# Substitutions in an antibody Fv against a Xanthomonas RelE/ParE family toxin

The starting design is an antibody Fv that sits across helices and loops of a type II toxin-antitoxin system RelE/ParE family toxin from Xanthomonas.

Target: MALNYEQDALNDLKEIIRYGAENGLPSPQAYVAQLMASITVIAANPLIGRVGRVAGTRELVIAKTPYIAVYQVSGPNNANQDVRRVLHGSQKWP

Starting design: VH: QLQLQESGPGLVKPSETLTLTCTVSGGSDPNSIYFWVWIRQPPGKGLEWIGHIDQLGRPFYNPSLKSRVTVSVDTSKNQFSLKLNSVAATDTALYYCARIDISFKKEVRVIWGQGTLVTVSS VL: QSALTQPASVSGSPGQSITISCTGTSSDVENLKYVSWYQQHPGKAPELMIYKVSKRPSGVSDRFSGSKSGNTASLTISGLQAEDEADYYCSSYANSDSTVFGGGTKLTVL

Here is the predicted structure of the unmutated complex.
């Protein structure tokens, strides 16, 4: 069982840090660390997210935040999870 | 409009625990990133950040106070709390709670409570 | 110890422009990445005047402007008025993933 982040998702997380720091969030790196901790529920329950807007993806609304994790599951018993993007719910997607 | 009000004792004895509560009323933008902050200001001195808690419930503390401070949120009561252990005269200050809202593609807002004076005296 | 340095006081006359400086003095705040400015009248809570170096929140007069050059940020108040008499604090995001405040500047309007 493995939860992985694609480079685009890692870049999205870096953008959230920069946006937070720029706008006065006092600990934006800690905030993003907590987002990633919340996303780990996908490893325990790979089908927790809704069927995504892009075929073959699922979307997890990250509780108490405006962010959505776009991910794919694969392998036997959905043992592999790959986070494709982490987007603000107001962003245009795809 | 979002409004914040601090409550707690005005006088605390040395070595005791200070507990303050910030009560929140009004609505907020569900598309915002927000966090709760405690800031204090000793008489005649500048602002000192004490700690904050983000919307995900993770606290972060000023390193100089970290061993003595706890912040917490109770969303069912719309309350944000500060606990400061083992107080001394140097903890005498005006204590503010604040909330910083960062709206998607909009402006930043900082909402302050009115402040509550806490005196530590034997 | 103080990561952000501000002058202790500045003064000006009604109608003048004044500038309050904020200088990073440690590697934690080197190059002042994201500066905010707060105004505090006696007995009142601080109020955000500038964020993102130069942005004004709604309701803040355009007499207030912010800028940055290298390791020094500046708050400029044009057309100085008696009501501008207050304490002013800068703050910045620090490399340690925290926010730090300057020591404050008392503005007197003469």
């Amino acid at each position: 069982m493995a939860l992985n982040y694609e480079q685009d998702a890692l870049n999205d997380l870096k953008e959230i840090i920069r946006y937070g720091a720029e706008n006065g969030l006092p600990s934006p790196q800690a905030y993003v660390a907590q987002l990633m901790a919340s996303i780990t529920v996908i490893a325990a329950n790979p089908l927790i997210g809704r069927v995504g807007r892009v075929a073959g993806t699922r979307e997890l609304v990250i509780a108490k935040t405006p962010y959505i994790a776009v991910y794919q599951v694969s392998g036997p018993n959905n043992a592999n999870q790959d986070v494709r993007r982490v987007l603000h719910g107001s962003q245009k997607w795809p | 409009q979002l409004q914040l009000q601090e409550s707690g004792p005005g006088l605390v004895k040395p070595s005791e625990t200070l507990t303050l509560t910030c009560t929140v009323s009004g609505g907020s933008d569900p598309n915002s990133i927000y966090f709760w902050v405690w800031i204090r200001q000793p008489p005649g001195k500048g602002l000192e950040w004490i700690g904050h808690i983000d919307q995900l419930g993770r606290p972060f503390y000023n390193p100089s106070l970290k061993s003595r401070v706890t912040v917490s949120v109770d969303t069912s009561k719309n309350q944000f709390s500060l606990k400061l252990n083992s107080v001394a005269a140097t903890d005498t200050a005006l204590y503010y709670c604040a909330r910083i809202d960062i709206s998607f593609k909009k402006e930043v807002r900082v909402i302050w409570g009115q402040g509550t004076l806490v005196t530590v005296s034997s | 110890q103080s990561a952000l340095t501000q002058p202790a006081s500045v003064s000006g006359s009604p109608g003048q422009s004044i500038t309050i400086s904020c200088t990073g003095t440690s590697s934690d705040v080197e190059n002042l990445k994201y500066v905010s400015w707060y105004q505090q009248h006696p007995g009142k809570a601080p109020e955000l005047m500038i964020y993102k170096v130069s942005k004004r929140p709604s309701g803040v007069s355009d007499r207030f402007s912010g800028s940055k050059s290298g390791n020094t940020a500046s708050l400029t108040i044009s057309g100085l008025q008696a009501e501008d008499e207050a304490d002013y604090y800068c703050s910045s995001y620090a490399n340690s993933d925290s926010t730090v405040f300057g020591g404050g500047t008392k503005l007197t309007v003469l």

Every structure and binding effect here is a computed prediction, not a measurement. Numbering is sequential along each chain, and binder residues are marked VH or VL.

VH CDR1 and CDR2 cover the target's Gly24–Ser27 loop and Tyr31, while VH CDR3 reaches target Tyr19, Asn23 and His88. VL lies alongside, with VL Lys52 forming a salt bridge to target Glu22. Each design is built on and compared with the best so far, called the reference.

## Design 1: VH p.Ile102Ala

VH Ile102, in CDR3, rests against target Tyr19, Asn23 and Leu25. The p.Ile102Ala variant gains predicted affinity and becomes the reference.

Alanine keeps the contacts with target Tyr19 and Leu25. VH Phe35 now reaches target Tyr31, and VH Ile100 reaches target Leu25. The smaller side chain probably lets its neighbours settle closer.

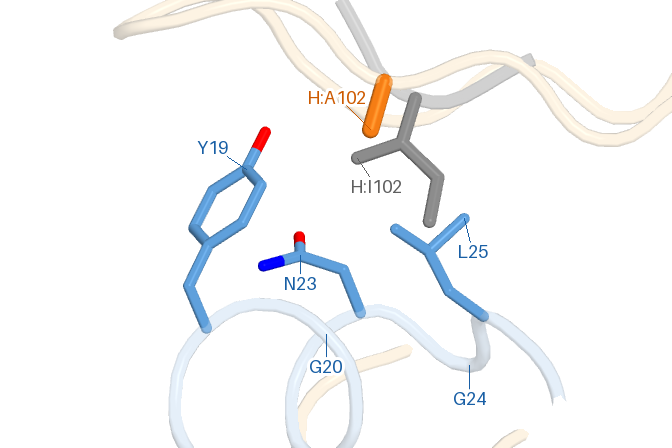
VH p.Ile102Ala, with the old side chain gray, the new one orange, and target residues including Tyr19, Asn23 and Leu25 blue. Only one of the repeated predictions is pictured each time, with dashes for its possible hydrogen bonds; the text goes by what most predictions agree on, which may be fewer bonds.

## Design 2: VH p.Asn31Gln and p.Asp54Thr

VH Asn31, in CDR1, makes a backbone hydrogen bond to target His88. VH Asp54, in CDR2, touches target Tyr31 and hydrogen-bonds to Gln34. With both substitutions, the binder is predicted to bind more tightly, and the pair is carried forward.

The hydrogen bonds persist. VH Gln31 adds packing against target His88, and VH Thr54 shifts its packing from target Tyr31 to Gln34. A closer fit at either site, or removal of the charge, could account for the gain.

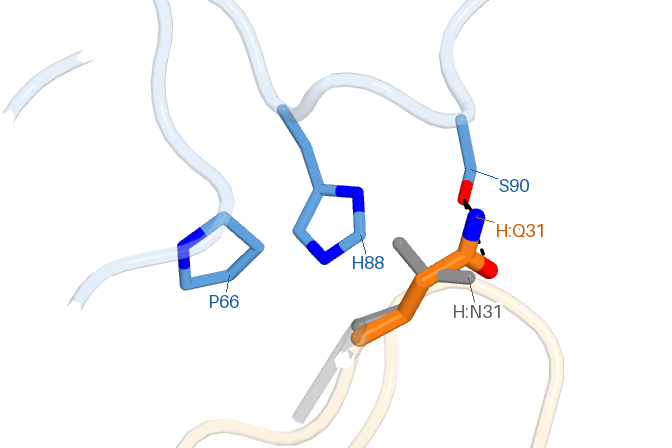
VH p.Asn31Gln beside target Pro66, His88 and Ser90.

## Design 3: VH p.Ser103Tyr

The binder is altered by p.Ser103Tyr, where the VH CDR3 backbone hydrogen-bonds to target Tyr19. Its modelled grip is thereby loosened, and the reference stands.

The backbone bond remains, and the ring adds no contact. Elsewhere, VH Leu56 leaves target Tyr31, and hydrogen bonds from VL Lys52 to target Glu22 and VL Tyr93 to target Gln29 disappear. Accommodating the ring may shift the whole Fv.

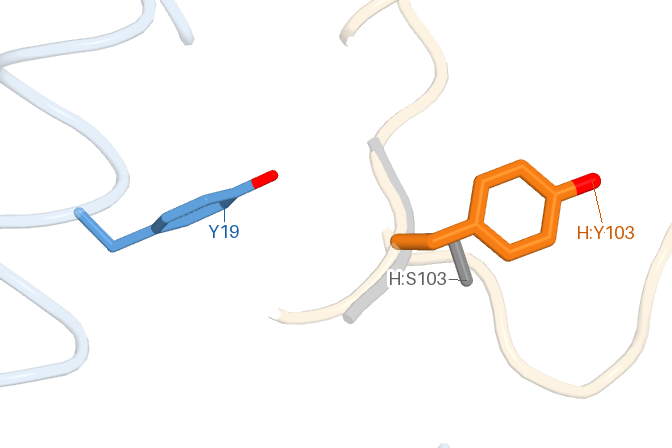
VH p.Ser103Tyr beside target Tyr19.

## Design 4: VH p.Ile100Arg

VH Ile100, in CDR3, lies against target Leu25 and Pro26. Note: p.Ile100Arg is expected to weaken the complex greatly, so isoleucine stays.

The variant cannot be placed reliably on the target, leaving its contacts unknown. A long, charged side chain is probably a poor match for this nonpolar patch.

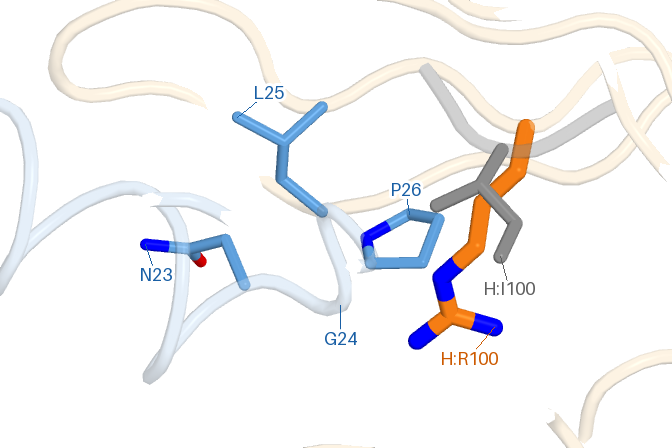
VH p.Ile100Arg with target Asn23, Gly24, Leu25 and Pro26.

## Design 5: VH p.Gln55Leu, p.Ile100Ala and p.Phe104Arg

VH Gln55, in CDR2, hydrogen-bonds to target Tyr31 and the Lys64 backbone. In CDR3, VH Ile100 touches target Leu25 and Pro26, and VH Phe104 touches target His88 and Gln91. The three substitutions are tried together; binding drops sharply, per model, and none is kept.

No dependable binding arrangement emerges. Leucine cannot make glutamine's side-chain hydrogen bonds, alanine offers less nonpolar surface, and arginine adds charge. Any of these could contribute.

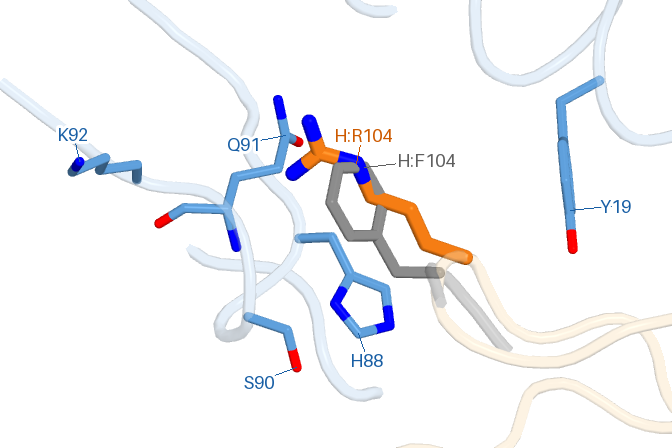
VH p.Phe104Arg, laid onto the earlier design's pose, near target His88, Ser90 and Gln91.

## Design 6: VH p.Ala102Ile

VH Ala102 contacts target Tyr19 and Leu25, and p.Ala102Ile restores the starting residue. Modelling suggests that the binder loses much of its affinity, so alanine stays.

Isoleucine regains target Asn23, but VH Phe35 loses target Tyr31, VH Ile100 loses target Leu25, and VH His52 loses its hydrogen bond to target Ser27. As in design 1, bulk here seems to hold neighbouring residues off the target.

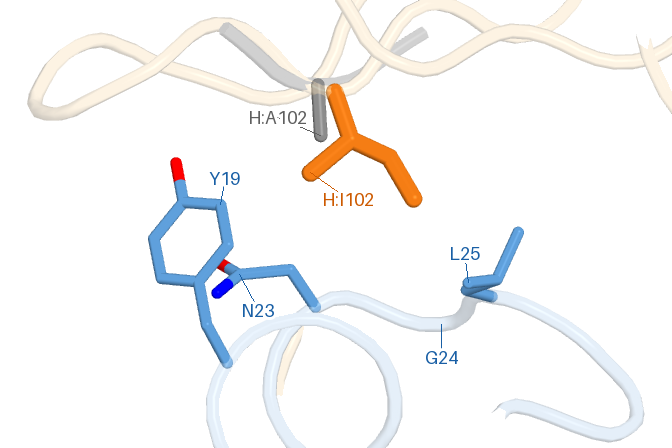
VH p.Ala102Ile beside target Tyr19, Asn23 and Leu25.

## Design 7: VH p.Ser32Glu, VH p.Ser103Gln and VL p.Tyr93Asn

VH Ser32, in CDR1, grazes target Pro66, and the VH Ser103 backbone bonds to target Tyr19. VL Tyr93, in CDR3, touches target Ala21 and Pro28 and hydrogen-bonds to Gln29. The triple variant gains computed affinity and becomes the reference.

Both VH positions keep their contacts, while VL Asn93 trades the tyrosine's for a hydrogen bond to the target Leu25 backbone. VH Val108 replaces VH Ile100 against that leucine, VH Leu56 leaves target Tyr31, and VL Lys52 loses its backbone bond to target Glu22. The asparagine's bond may help anchor the target loop, but no substitution is tested alone.

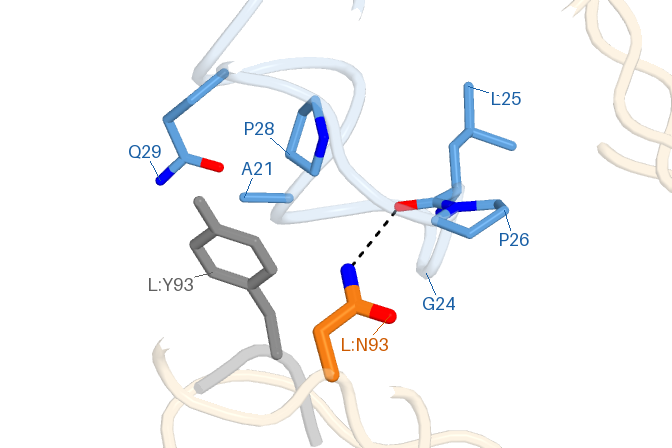
VL p.Tyr93Asn among target Ala21, Leu25, Pro28 and Gln29.

## Design 8: VH p.Phe104His

VH Phe104 leans on target His88 and Gln91. With p.Phe104His, the modelled binder appears to bind about as tightly, and the reference is unchanged.

Histidine touches the same residues, suggesting that a smaller, more polar ring serves about equally well.

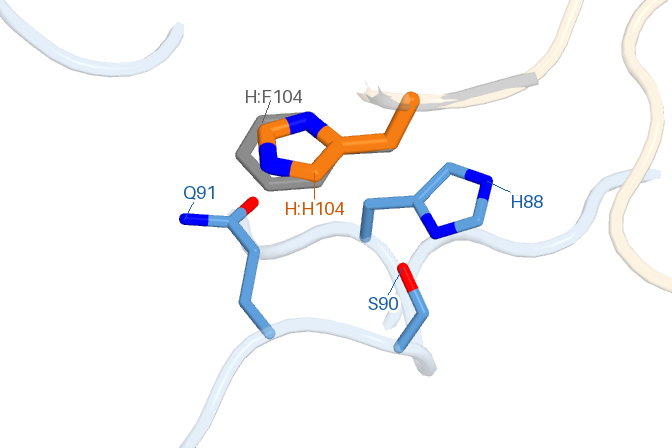
VH p.Phe104His beside target His88, Ser90 and Gln91.

## Design 9: VH p.Phe60Tyr

VH Phe60, in CDR2, covers target Ser27 and Ala30. The binder is altered by p.Phe60Tyr. Its predicted grip is loosened, so phenylalanine stays.

Tyrosine keeps target Ala30 and gains a hydrogen bond to Gln34, but leaves Ser27. Satisfying the hydroxyl may pull the ring out of a better position.

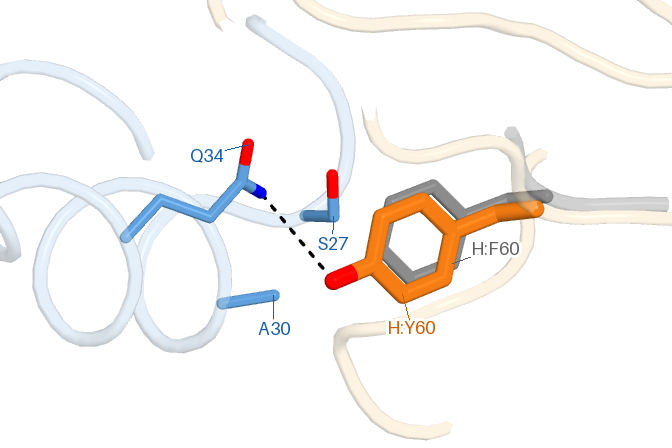
VH p.Phe60Tyr with target Ser27, Ala30 and Gln34.

## Design 10: VH p.Gln31Thr, p.Ile33Val and p.Val108Phe

In CDR1, VH Gln31 engages target His88, and VH Ile33 sits among target Leu25, Tyr31, Pro66 and Tyr67. VH Val108, in CDR3, touches target Asn23 and Leu25. Note: these substitutions together are expected to weaken the complex, and none is kept.

VH Thr31 retains only the backbone bond. VH Val33 and VH Phe108 both lose target Leu25, the latter meeting Gly24 instead. Among other shifts, VH Ala102 loses target Tyr19. Thinner nonpolar packing is a plausible cause, though the individual effects cannot be separated.

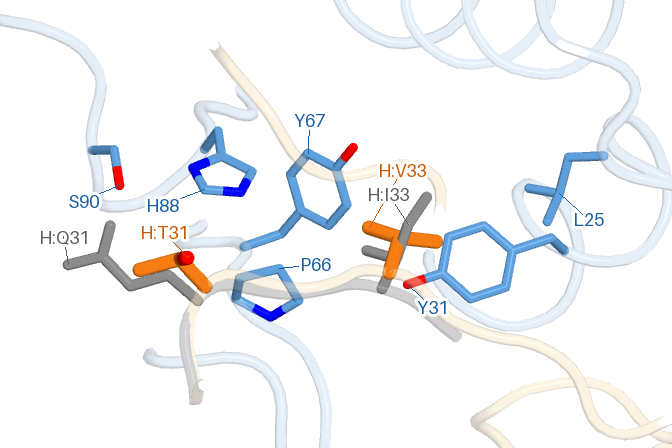
VH p.Ile33Val and p.Gln31Thr near target Leu25, Tyr31, Tyr67 and His88.

## Design 11: VH p.Phe60Thr

The VH Phe60 ring lies over target Ser27 and Ala30. Here p.Phe60Thr is tried; binding drops, per model, and the reference stands.

Threonine only brushes target Ser27. Nearby, VH Leu56 and Arg58 gain packing while VH Thr54 and Gln55 lose some. Like tyrosine, threonine gives up close contact with target Ser27, which suggests that this contact matters.

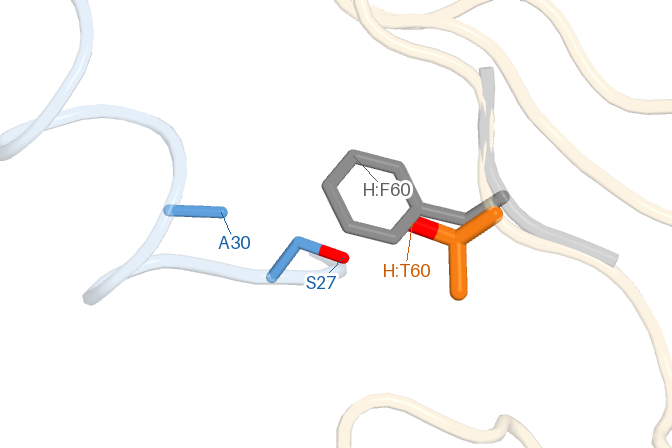
VH p.Phe60Thr beside target Ser27 and Ala30.

## Design 12: VH p.Phe35Leu and p.Phe60Asn

VH Phe35, in CDR1, meets target Leu25, Pro26 and Tyr31, and VH Phe60 meets target Ser27 and Ala30. Modelling suggests that, with both substitutions, the binder loses a great deal of affinity. Neither is kept.

The variant's position on the target is too uncertain to assign contacts. Removing both rings probably strips much of the cover from the target loop. Other replacements of VH Phe60 are unfavourable alone, so the cost of p.Phe35Leu itself is unknown.

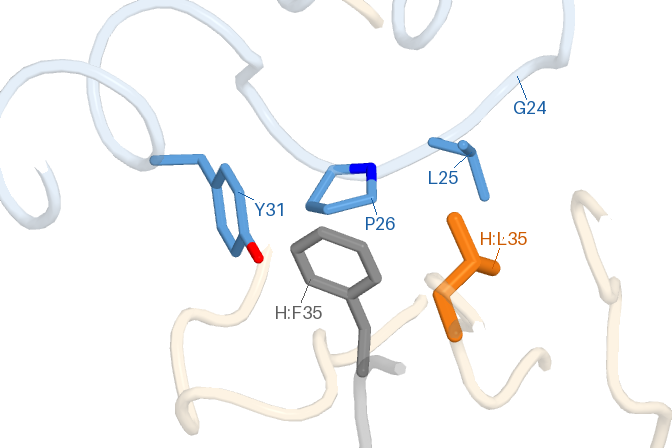
VH p.Phe35Leu with target Leu25, Pro26 and Tyr31.

## Design 13: VH p.Phe104Pro

VH Phe104 still contacts target His88 and Gln91. The p.Phe104Pro variant gains predicted affinity and becomes the reference.

Proline keeps only target His88. Packing also lapses between VH Thr54 and target Gln34, and between VH Val108 and target Leu25, so the contacts do not explain the gain. Proline restricts the backbone and may hold CDR3 in a suitable shape.

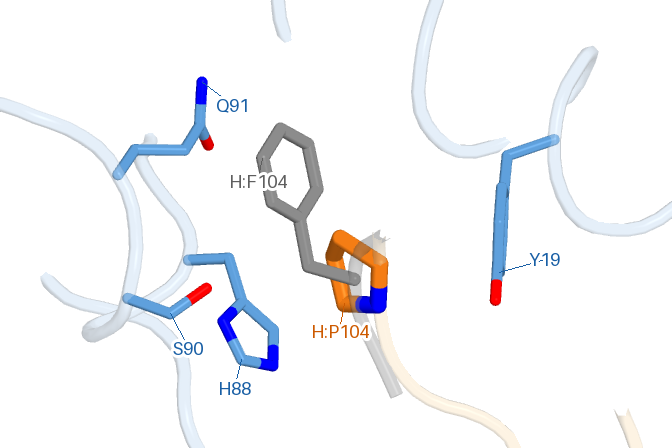
VH p.Phe104Pro near target Tyr19, His88 and Gln91.

## Design 14: VH p.Gln31Tyr, VH p.Gln55Trp and VL p.Lys52Tyr

VH Gln31 engages target His88, and VH Gln55 hydrogen-bonds to target Tyr31 and the Lys64 backbone. VL Lys52, in CDR2, pairs with target Glu22. With all three made aromatic, the binder is predicted to bind far less tightly, and the reference stands.

The model yields no trustworthy placement. Crowding, lost hydrogen bonds or the lost salt bridge could each be responsible.

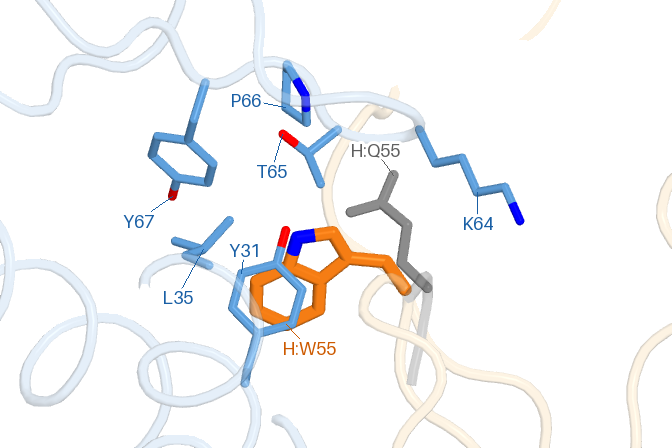
VH p.Gln55Trp, laid onto the earlier design's pose, near target Tyr31, Lys64 and Thr65.

## Design 15: VH p.Thr54Asn and p.Leu56Phe

In CDR2, VH Thr54 and the VH Leu56 backbone hydrogen-bond to target Gln34, and the leucine nestles against target Gln34, Leu35 and Thr65. The binder is altered at both positions. Its computed grip is thereby loosened, and the pair is dropped.

VH Asn54 keeps its bond. VH Phe56 adds target Tyr31 but loses the backbone bond, and VH Gln55 loses target Thr65. The larger ring may displace CDR2, outweighing new contacts elsewhere with target Leu25, although asparagine could also contribute.

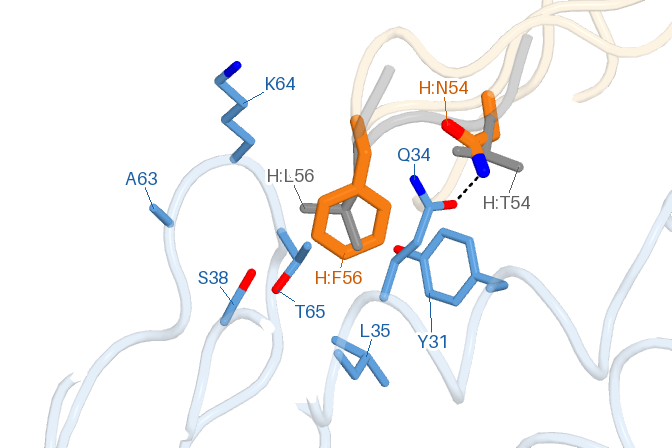
VH p.Leu56Phe and p.Thr54Asn among target Tyr31, Gln34, Leu35 and Thr65.

## Design 16: VH p.His52Thr

VH His52, in CDR2, touches target Pro26 and hydrogen-bonds to Ser27. Note: p.His52Thr is expected to weaken the complex severely, so histidine stays.

Threonine still touches target Pro26, and VH Leu56 gains target Tyr31, but the bond to target Ser27 is gone. Threonine is probably too short to make it. The same bond disappears in design 6, consistent with an important role.

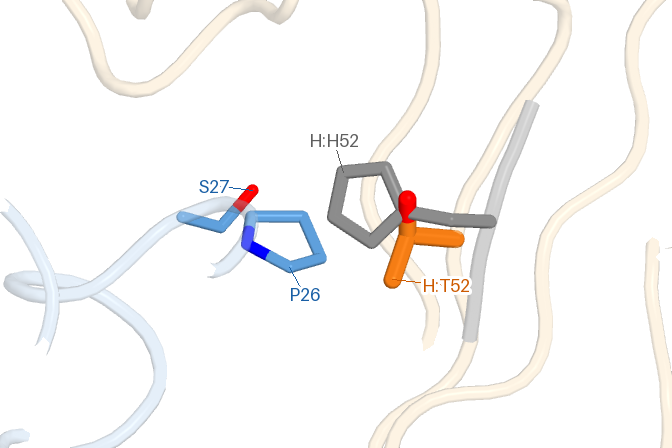
VH p.His52Thr beside target Pro26 and Ser27.

## Design 17: VH p.Ile33Leu

VH Ile33 now lies against target Tyr31 and Tyr67. Here p.Ile33Leu is tried; binding drops, per model, and isoleucine stays.

Leucine keeps both tyrosines and adds target Pro66, while VL Ser96 gains target Gln29. These contacts leave the loss unexplained, though isoleucine's branching near the backbone may fit with less strain.

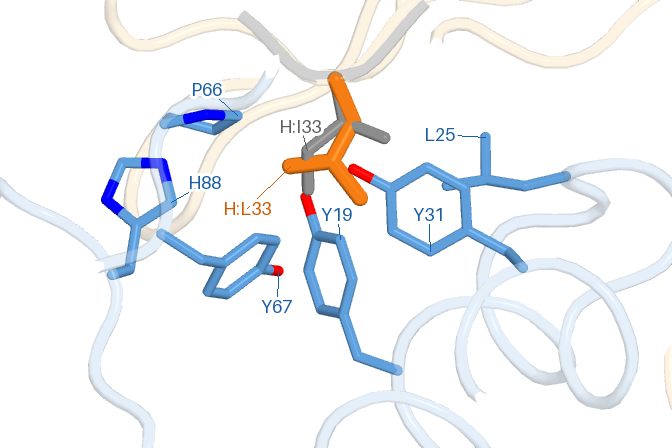
VH p.Ile33Leu among target Tyr31, Pro66 and Tyr67.

## Design 18: VH p.Glu32Ala, VH p.Arg58Thr and VL p.Lys52Tyr

VH Glu32 skims target Pro66, VH Arg58 in CDR2 rests on target Gln34, and VL Lys52 forms the salt bridge with target Glu22. Modelling suggests that, with these substitutions, the binder loses much of its affinity. None is kept.

VH Ala32 remains peripheral, VH Thr58 hydrogen-bonds to target Gln34, and VL Tyr52 touches and hydrogen-bonds to target Glu22. Added packing elsewhere against target Leu25 and Tyr31 does not compensate. The missing salt bridge is a plausible cause, since design 14 also removes that lysine, but neither design isolates it.

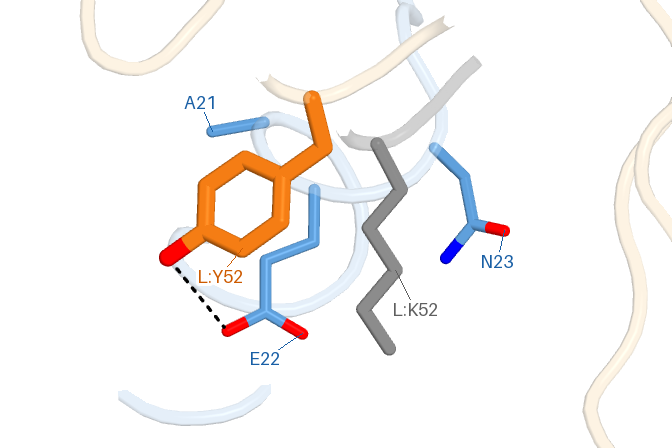
VL p.Lys52Tyr beside target Ala21, Glu22 and Asn23.

## The overall best design

Design 13 is the best, with far better predicted binding than the start and a confidently modelled interface. It carries VH p.Asn31Gln, p.Ser32Glu, p.Asp54Thr, p.Ile102Ala, p.Ser103Gln and p.Phe104Pro, together with VL p.Tyr93Asn.

Final design: VH: QLQLQESGPGLVKPSETLTLTCTVSGGSDPQEIYFWVWIRQPPGKGLEWIGHITQLGRPFYNPSLKSRVTVSVDTSKNQFSLKLNSVAATDTALYYCARIDAQPKKEVRVIWGQGTLVTVSS VL: QSALTQPASVSGSPGQSITISCTGTSSDVENLKYVSWYQQHPGKAPELMIYKVSKRPSGVSDRFSGSKSGNTASLTISGLQAEDEADYYCSSNANSDSTVFGGGTKLTVL

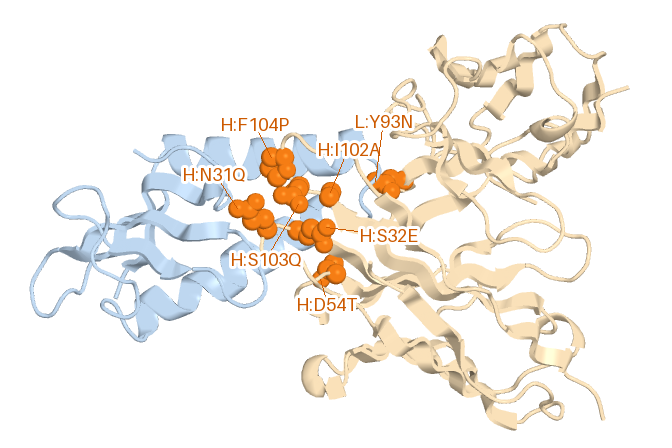
The whole final complex, with the target pale blue, the binder pale orange, and side chains that differ from the start as orange spheres.

## What this target wants from a binder

The predictions favour a close, largely nonpolar fit around target Leu25 to Tyr31. Single substitutions support isoleucine at VH 33 and VH 100, phenylalanine at VH 60, and histidine at VH 52 to hydrogen-bond with target Ser27. In VH CDR3, they favour a small alanine at 102 against target Tyr19 and Leu25, and proline at 104 beside target His88.

Combined substitutions give less certain support to VH Phe35 over the target loop and to polar partners around it. These are VH Gln31 at target His88, VH Thr54 at target Gln34, VH Gln55 at target Tyr31 and Lys64, VL Asn93 at the target Leu25 backbone, and a positive VL Lys52 opposite target Glu22.

The predictions disfavour arginine at VH 100, isoleucine's bulk at VH 102, tyrosine at VH 103 or VH 60, and a short threonine at VH 52 or VH 60. An added contact does not by itself improve predicted binding, so each side chain is best judged along with what its neighbours gain or lose.